# Fitting a helical minibinder to flavodoxin

How can a helix cover exposed aromatic rings and also satisfy the polar loops beside them? This site on flavodoxin presents a tyrosine and two tryptophans near serines, charged side chains and open backbone groups, which must give up water when a partner arrives. Every structure and binding effect here is computed, and none of these binders has been made or tested.

Target sequence: MSDESTQTETENDSNNVADIKEISPPNTDNTNGKDEQPMSKTENILVAYFSHSGNTRVIANQIHESVGGDIFEIKTVDSYPNNYNAVVNLARQEQKNDYRPKLAAKVKNMDSYNVIFIGYPNWWGTMPMAVFTFLEEFDFSGKTIVPFCTHEGSALGQSVTDIKKLCPQSTILDGLAIRGSNVETAQDEVSEWLREIGITE

Starting binder, 74 residues: MTLRELQLKRIDELHRMVERMKRVVERRGSSELVEEMAERFEAAFNKYGGVLSAEQAMEVLGRFEYTVKLHEGQ

Predicted structure:
Amino acid sequence: MSDESTQTETENDSNNVADIKEISPPNTDNTNGKDEQPMSKTENILVAYFSHSGNTRVIANQIHESVGGDIFEIKTVDSYPNNYNAVVNLARQEQKNDYRPKLAAKVKNMDSYNVIFIGYPNWWGTMPMAVFTFLEEFDFSGKTIVPFCTHEGSALGQSVTDIKKLCPQSTILDGLAIRGSNVETAQDEVSEWLREIGITE
Amino acid sequence: MTLRELQLKRIDELHRMVERMKRVVERRGSSELVEEMAERFEAAFNKYGGVLSAEQAMEVLGRFEYTVKLHEGQ
Repeated sequence: MSDESTQTETENDSNNVADIKEISPPNTDNTNGKDEQPMSKTENILVAYFSHSGNTRVIANQIHESVGGDIFEIKTVDSYPNNYNAVVNLARQEQKNDYRPKLAAKVKNMDSYNVIFIGYPNWWGTMPMAVFTFLEEFDFSGKTIVPFCTHEGSALGQSVTDIKKLCPQSTILDGLAIRGSNVETAQDEVSEWLREIGITE
Repeated sequence: MTLRELQLKRIDELHRMVERMKRVVERRGSSELVEEMAERFEAAFNKYGGVLSAEQAMEVLGRFEYTVKLHEGQ
């Protein structure tokens, strides 16, 4: 009975974590019945994201609906405040101090994922420091990282440069930047981007 | 006009002010002009602060602070 599984479910969205246990008799596939398929290639994809206002969560869900795989919300042990001045100032202080907030849960099987989407709002020109903690918790060598952000005018800012410094042995694909006011109508833009970077057809 | 539409107009105006200031700094314009532009930005930001979200504020303030530091490094 593992503490992390409970924590992971508590931190995910309001819905129950989808049961990704594929263990239910993997047999698969096959039938002779002309079922063709296998078409799933989603087991190696993780959509990881941090969201405070909810905008990034909307885009993360749109990506996840398109690509499948697992989804994981990066949450900190000490939640960021909802008060405007408090979150603005705390985020600034974390960045100036190069602080690494502690995360409330950890991805359980990172080695199984080859493609990792990393999503965040643009805070003070780059990623929130919680995302730095996440990227430092694992070795991403050999993995493909796909950034996406929500922003209010500066697109990805410095974030991709920071990801390259944290993950120097990863392949980093072209990122997506969606203005926060547009997230609810972004699905077509997300789908086109996924085709452009070669994740979907 | 909705609150969201007003927020977008105001954040775009603030970003344009920072962009104009940045161009003056990049061309090594006078310190007096840069300081006047910074004061106008601060006044506009304070006037609009109740309309912006925290993320809107962080982004435009971050660009403003970067521009001021670029000027101070000259």

Each mutant carries a substitution in the binder and is compared with the template, the best design so far.

## E55M

In helix 3, E55 hydrogen-bonds to target S53 and W123 and rests against W123, but lies near the like-charged target E152. True or false: methionine would bind better? False, it is predicted to underperform. No reliable pose emerges, though losing the hydrogen bonds may cost more than removing the repulsion saves.

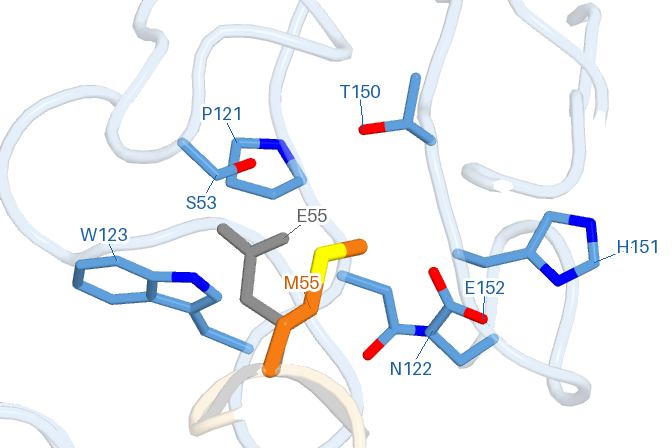
E55M near target S53, W123 and E152, with the old side chain gray, the new one orange and target residues blue. Only one of the repeated predictions is pictured each time, with dashes for its possible hydrogen bonds; some don't hold up in repeat predictions, and the text doesn't count them.

## L52T

The binder's loop residue L52 only grazes target Y84. Is the threonine mutant a stronger or weaker binder? Far weaker, by prediction. Its placement is uncertain, and so slight a contact cannot explain the loss; perhaps leucine supports the binder's own fold.

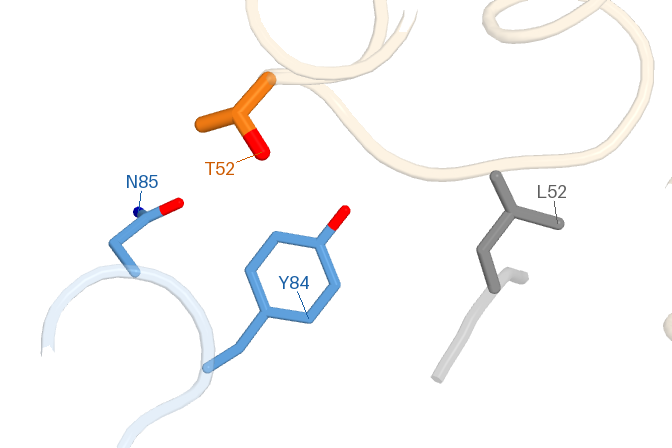
L52T overlaid on the template's pose, beside target Y84 and N85.

## E55I

Isoleucine replaces the glutamate that bonds to target S53 and W123. Is complex formation favoured or disfavoured? Disfavoured in the model, with no dependable pose. Like methionine, isoleucine cannot supply those hydrogen bonds, which suggests a shared cause.

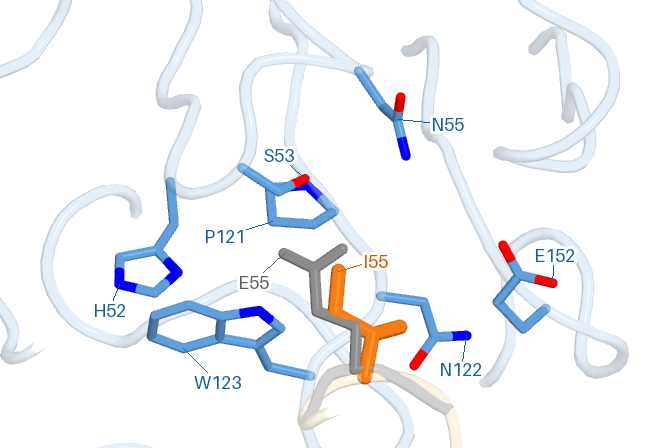
E55I among target S53, N122, W123 and E152.

## S31D

S31, in helix 2, makes no lasting contact with the target. Would aspartate hurt the binder's grip? Yes, binding is expected to weaken. The mutant has no well-defined pose, and the contacts offer no explanation.

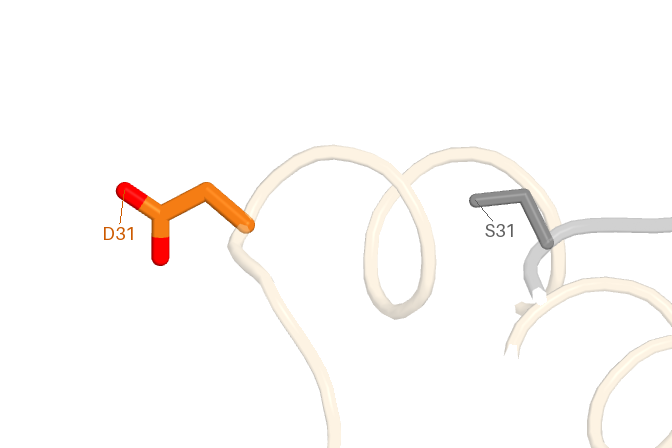
S31D overlaid on the template's pose, with no target residue close enough to draw.

## G49E

G49, in helix 2, just brushes target Y84. True or false: the glutamate mutant would outperform the template? True, it is predicted to bind better, and G49E is carried forward.

E49 lies against Y84 and hydrogen-bonds to it. Elsewhere, binder E59 gains contact with target N122, while binder Q56 loses its hydrogen bond to target E152. Glutamate probably suits tyrosine because it offers both methylenes for the ring and an acceptor for the hydroxyl.

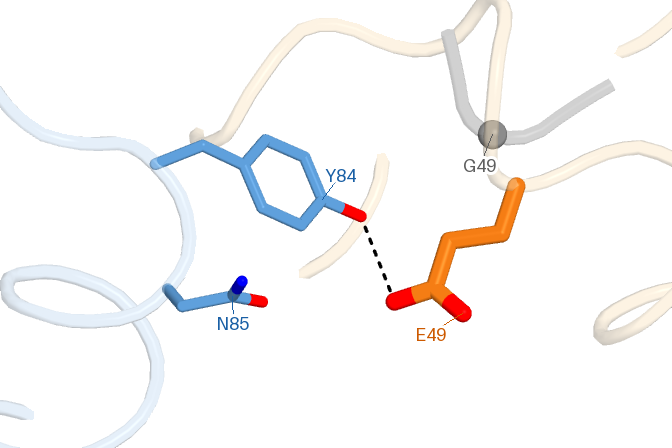
G49E beside target Y84 and N85.

## M58G

M58, in helix 3, nestles against target V88, W123 and W124, and shares a backbone hydrogen bond with W124. Does glycine make a stronger or weaker binder? A much weaker one, the model says, and it cannot be placed reliably. Removing the side chain likely uncovers this hydrophobic patch, and glycine may also loosen the helix.

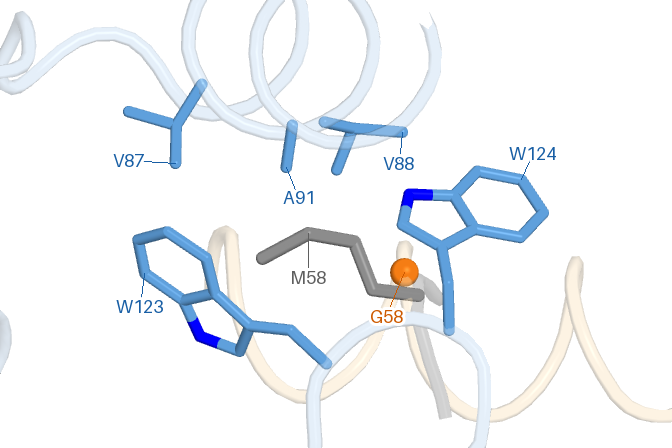
M58G facing target V88, W123 and W124.

## R63F

R63, in helix 3, leans on target S154. Does phenylalanine favour or disfavour the complex? It strongly favours it in the prediction, and R63F joins the template.

F63 touches the same serine. Binder R4 gains a hydrogen bond to the backbone of target S181 and binder E55 meets target P121, while binder E59 stops packing against target G153. These small changes do not readily explain so large a gain, though the ring may help the helices seat better.

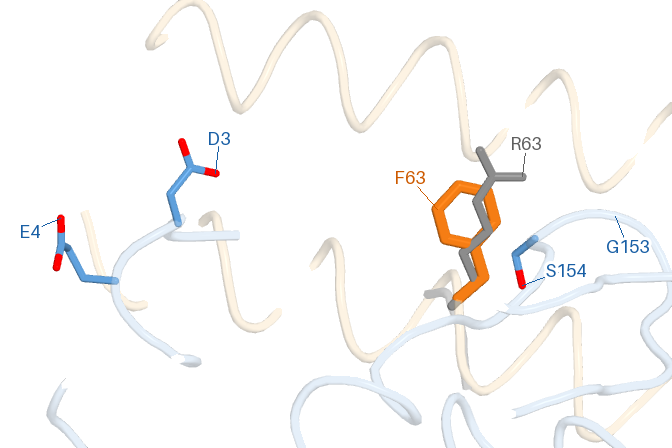
R63F with target D3, E4, G153 and S154.

## L61R

L61, in helix 3, sits against target W124. Would arginine loosen the grip? No, predicted binding holds about steady, and the template keeps leucine. R61 still contacts W124 but brings a positive charge near target R92. Its long hydrocarbon stem plausibly stands in for leucine.

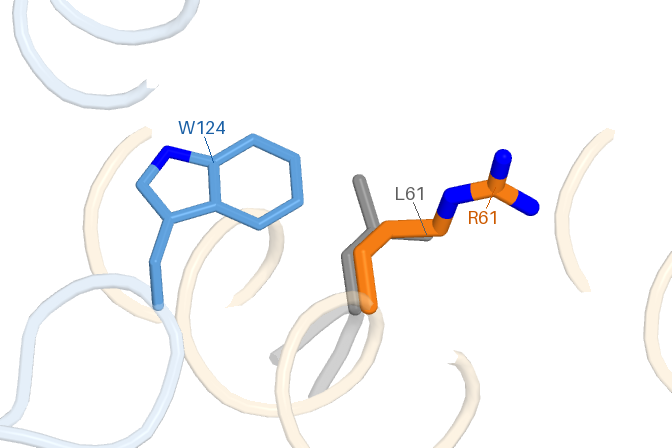
L61R against target W124.

## E55Q

E55 now touches target P121 while keeping its bonds to S53 and W123. True or false: glutamine, its neutral counterpart, would do better? False, its computed binding is weaker.

Q55 bonds instead to the backbone of target N122 and T150 and contacts E152. Binder H15 trades packing against target E152 for a hydrogen bond to S154, and binder F63 leaves S154. Together with E55M and E55I, this suggests that the carboxylate's particular bonds matter more than polarity alone.

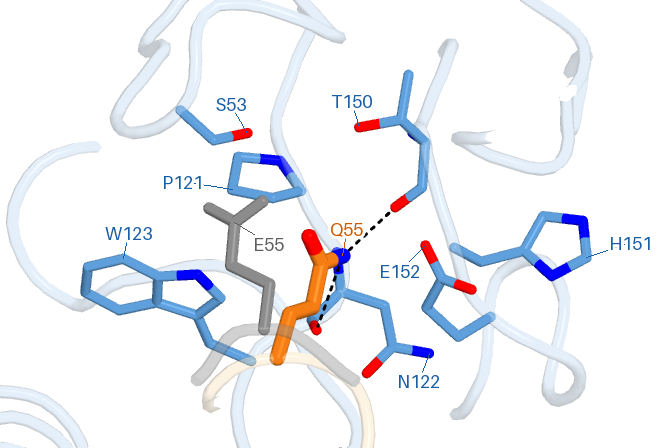
E55Q among target S53, N122, W123, T150 and E152.

## G62W

G62, in helix 3, scarcely reaches target W124 and G125. Is the tryptophan mutant stronger or weaker? Neither, it is modelled about on par, so glycine stays.

W62 spreads over target W124, G125, S154 and Q158, and binder E59 regains packing with target G153. However, binder H15 and E55 lose packing with target E152 and P121, respectively, and binder M58 loses its backbone bond. The gains and losses appear to cancel.

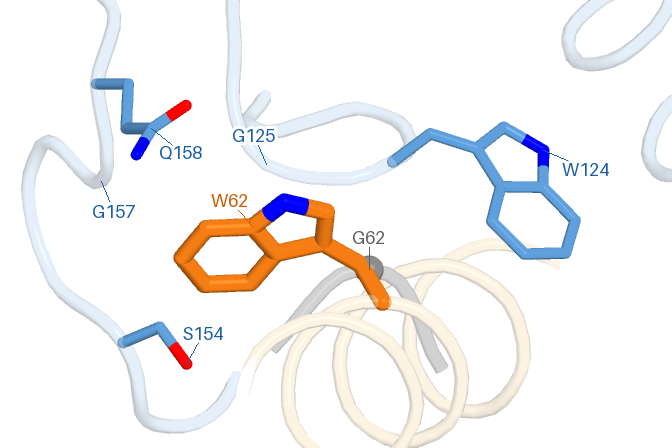
G62W near target W124, G125, S154 and Q158.

## A54W

A54, in helix 3, is tucked against target Y84. Is association favoured or disfavoured by tryptophan? Heavily disfavoured, according to the model. No trustworthy pose results, but a space that fits a methyl group is probably too tight for an indole.

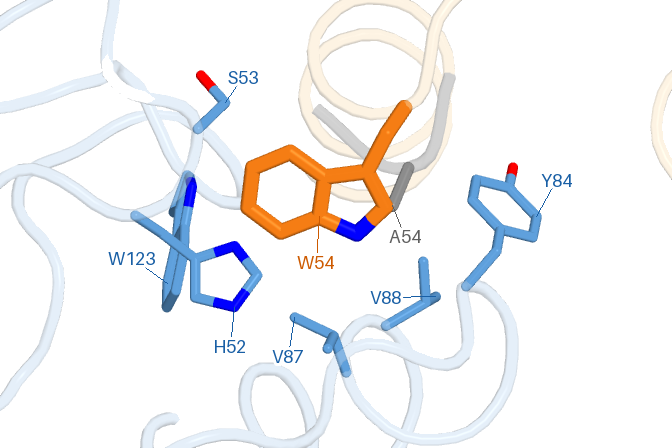
A54W among target S53, Y84, V87 and W123.

## H15S

From helix 1, H15 contacts target E152 and G153 and hydrogen-bonds to the E152 backbone. Would serine hurt the binder's hold? Yes, predicted binding falls sharply.

S15 hardly reaches E152, and binder F63 loses target S154, although binder R4 gains packing with target S181. Serine can form hydrogen bonds, but seems too short to deliver one to this loop.

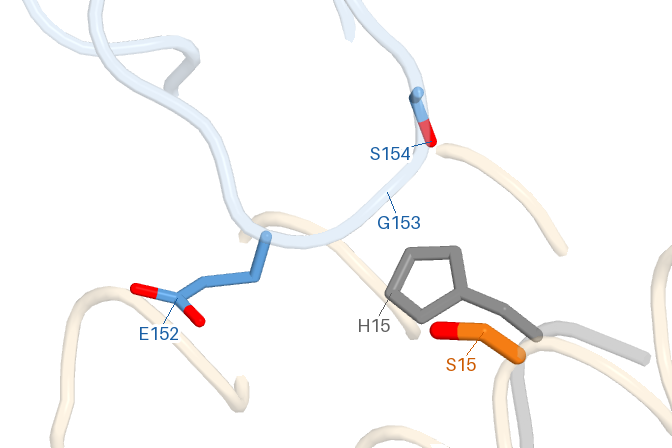
H15S opposite target E152, G153 and S154.

## G62N

Asparagine replaces the glycine that skims target W124 and G125. True or false: this mutant would beat the template? False, it is expected to bind less well.

N62 meets W124, and the pose shifts. Binder M58 gains target V87 and A91, and binder R4 packs against target S181. Yet the binder loses the E49 hydrogen bond, the M58 backbone bond and H15's packing with target E152. Asparagine may disturb the seating, as tryptophan does, without covering enough surface to compensate.

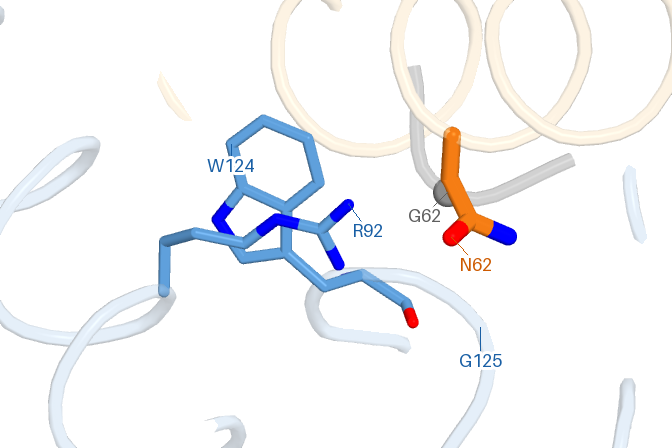
G62N near target R92, W124 and G125.

## E49L

Binder E49 both touches target Y84 and hydrogen-bonds to it. Is binding stronger or weaker with leucine? Far weaker in the model, with no settled pose. Leucine offers hydrocarbon but no acceptor, which points to the hydrogen bond as important.

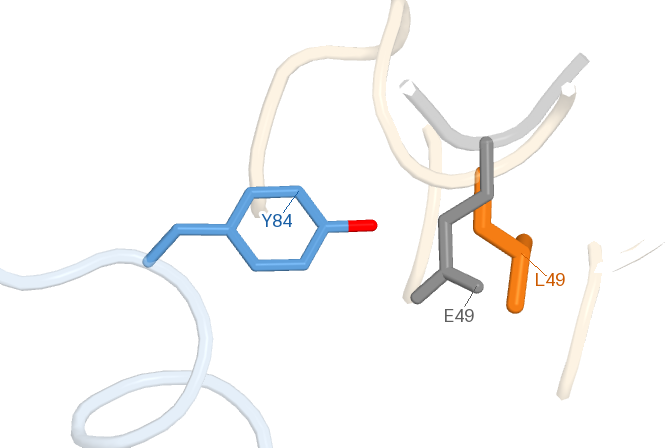
E49L beside target Y84.

## E49F

Phenylalanine puts a ring where binder E49 bonds to target Y84. Is the complex favoured or disfavoured? Strongly disfavoured, by prediction, and again the placement is uncertain. Any aromatic stacking on offer apparently cannot replace the polar contact.

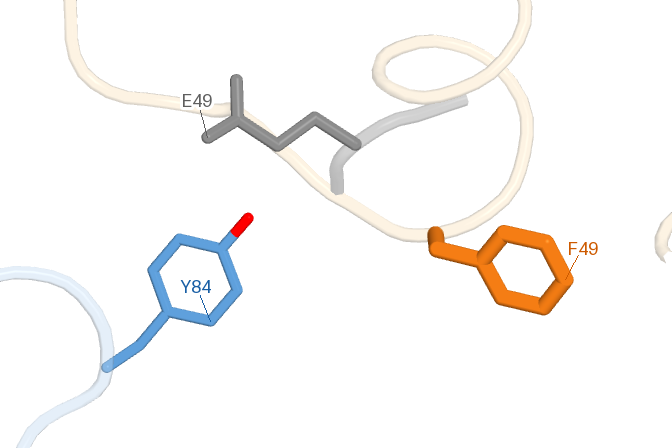
E49F overlaid on the template's pose, beside target Y84.

## E59D

E59, in helix 3, contacts target N122, H151, E152 and S154, bonding to the G153 and S154 backbone and the S154 side chain. Would the shorter aspartate hurt the grip? No, it greatly improves predicted binding, and E59D enters the template.

D59 keeps those hydrogen bonds, adds one to the E152 backbone, and packs against E152 and S154. Binder H15 exchanges its E152 packing for a bond to S154. Binder R4 loses its bond to target S181, binder F63 leaves S154, and binder E55 again lies near E152's charge. The shorter, less flexible side chain probably fits the loop's backbone amides well enough to outweigh these costs.

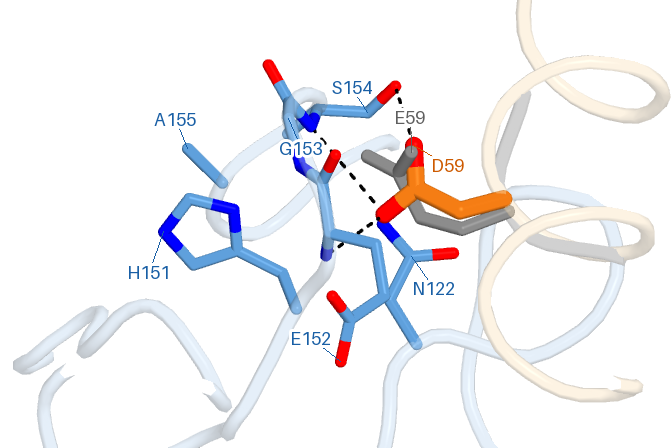
E59D beside target H151, E152, G153 and S154.

## L61I

Binder L61 rests on target W124. True or false: its isomer isoleucine would outperform it? False, computed binding weakens, and leucine stays. I61 still touches W124, but binder E65 no longer does. Branching next to the backbone, which leucine and arginine both lack, may suit this helix less well.

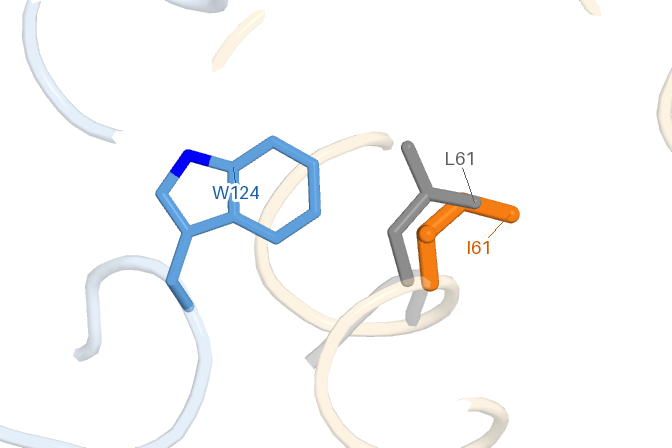
L61I against target W124.

## The resulting design

The best design overall is G49E+E59D+R63F, predicted to bind far better than the start, with a confidently modelled interface.

Final sequence: MTLRELQLKRIDELHRMVERMKRVVERRGSSELVEEMAERFEAAFNKYEGVLSAEQAMDVLGFFEYTVKLHEGQ

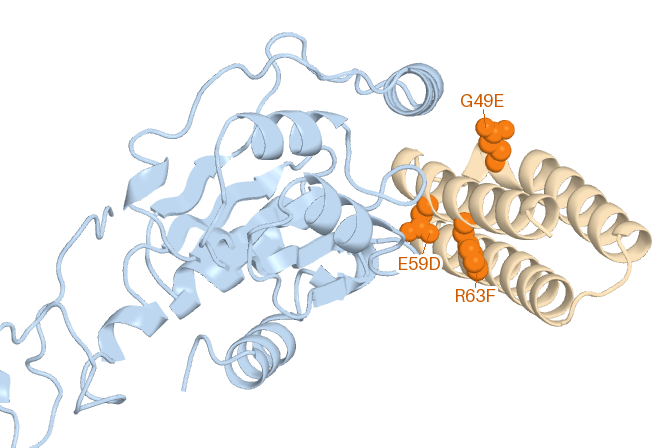
The final complex, with the target pale blue, the binder pale orange and the side chains of G49E+E59D+R63F as orange spheres.

What, then, does flavodoxin want from a binder? The predictions favour an interface centred on helix 3, with precisely placed carboxylates: D59 for the target's E152–S154 loop, E55 for target S53 and W123, and, from helix 2, E49 for target Y84. They also favour hydrophobic cover from M58 and L61 over the target's tryptophans, a small residue at binder position 54, and histidine's reach at 15. Phenylalanine is preferred to arginine at 63, although it ends without a steady target contact. Salt bridges from binder D12 and E65 to target R179 and R92 flank the site, but no substitution probes them.

In the binder, the predictions argue against neutral replacements at 55, hydrophobic ones at 49, bulk at 54, truncation at 15 or 58, and isoleucine at 61. Neither side chain tried at 62 improves on glycine. L52 and S31 are also best kept, since even a residue with little or no target contact can matter to modelled binding.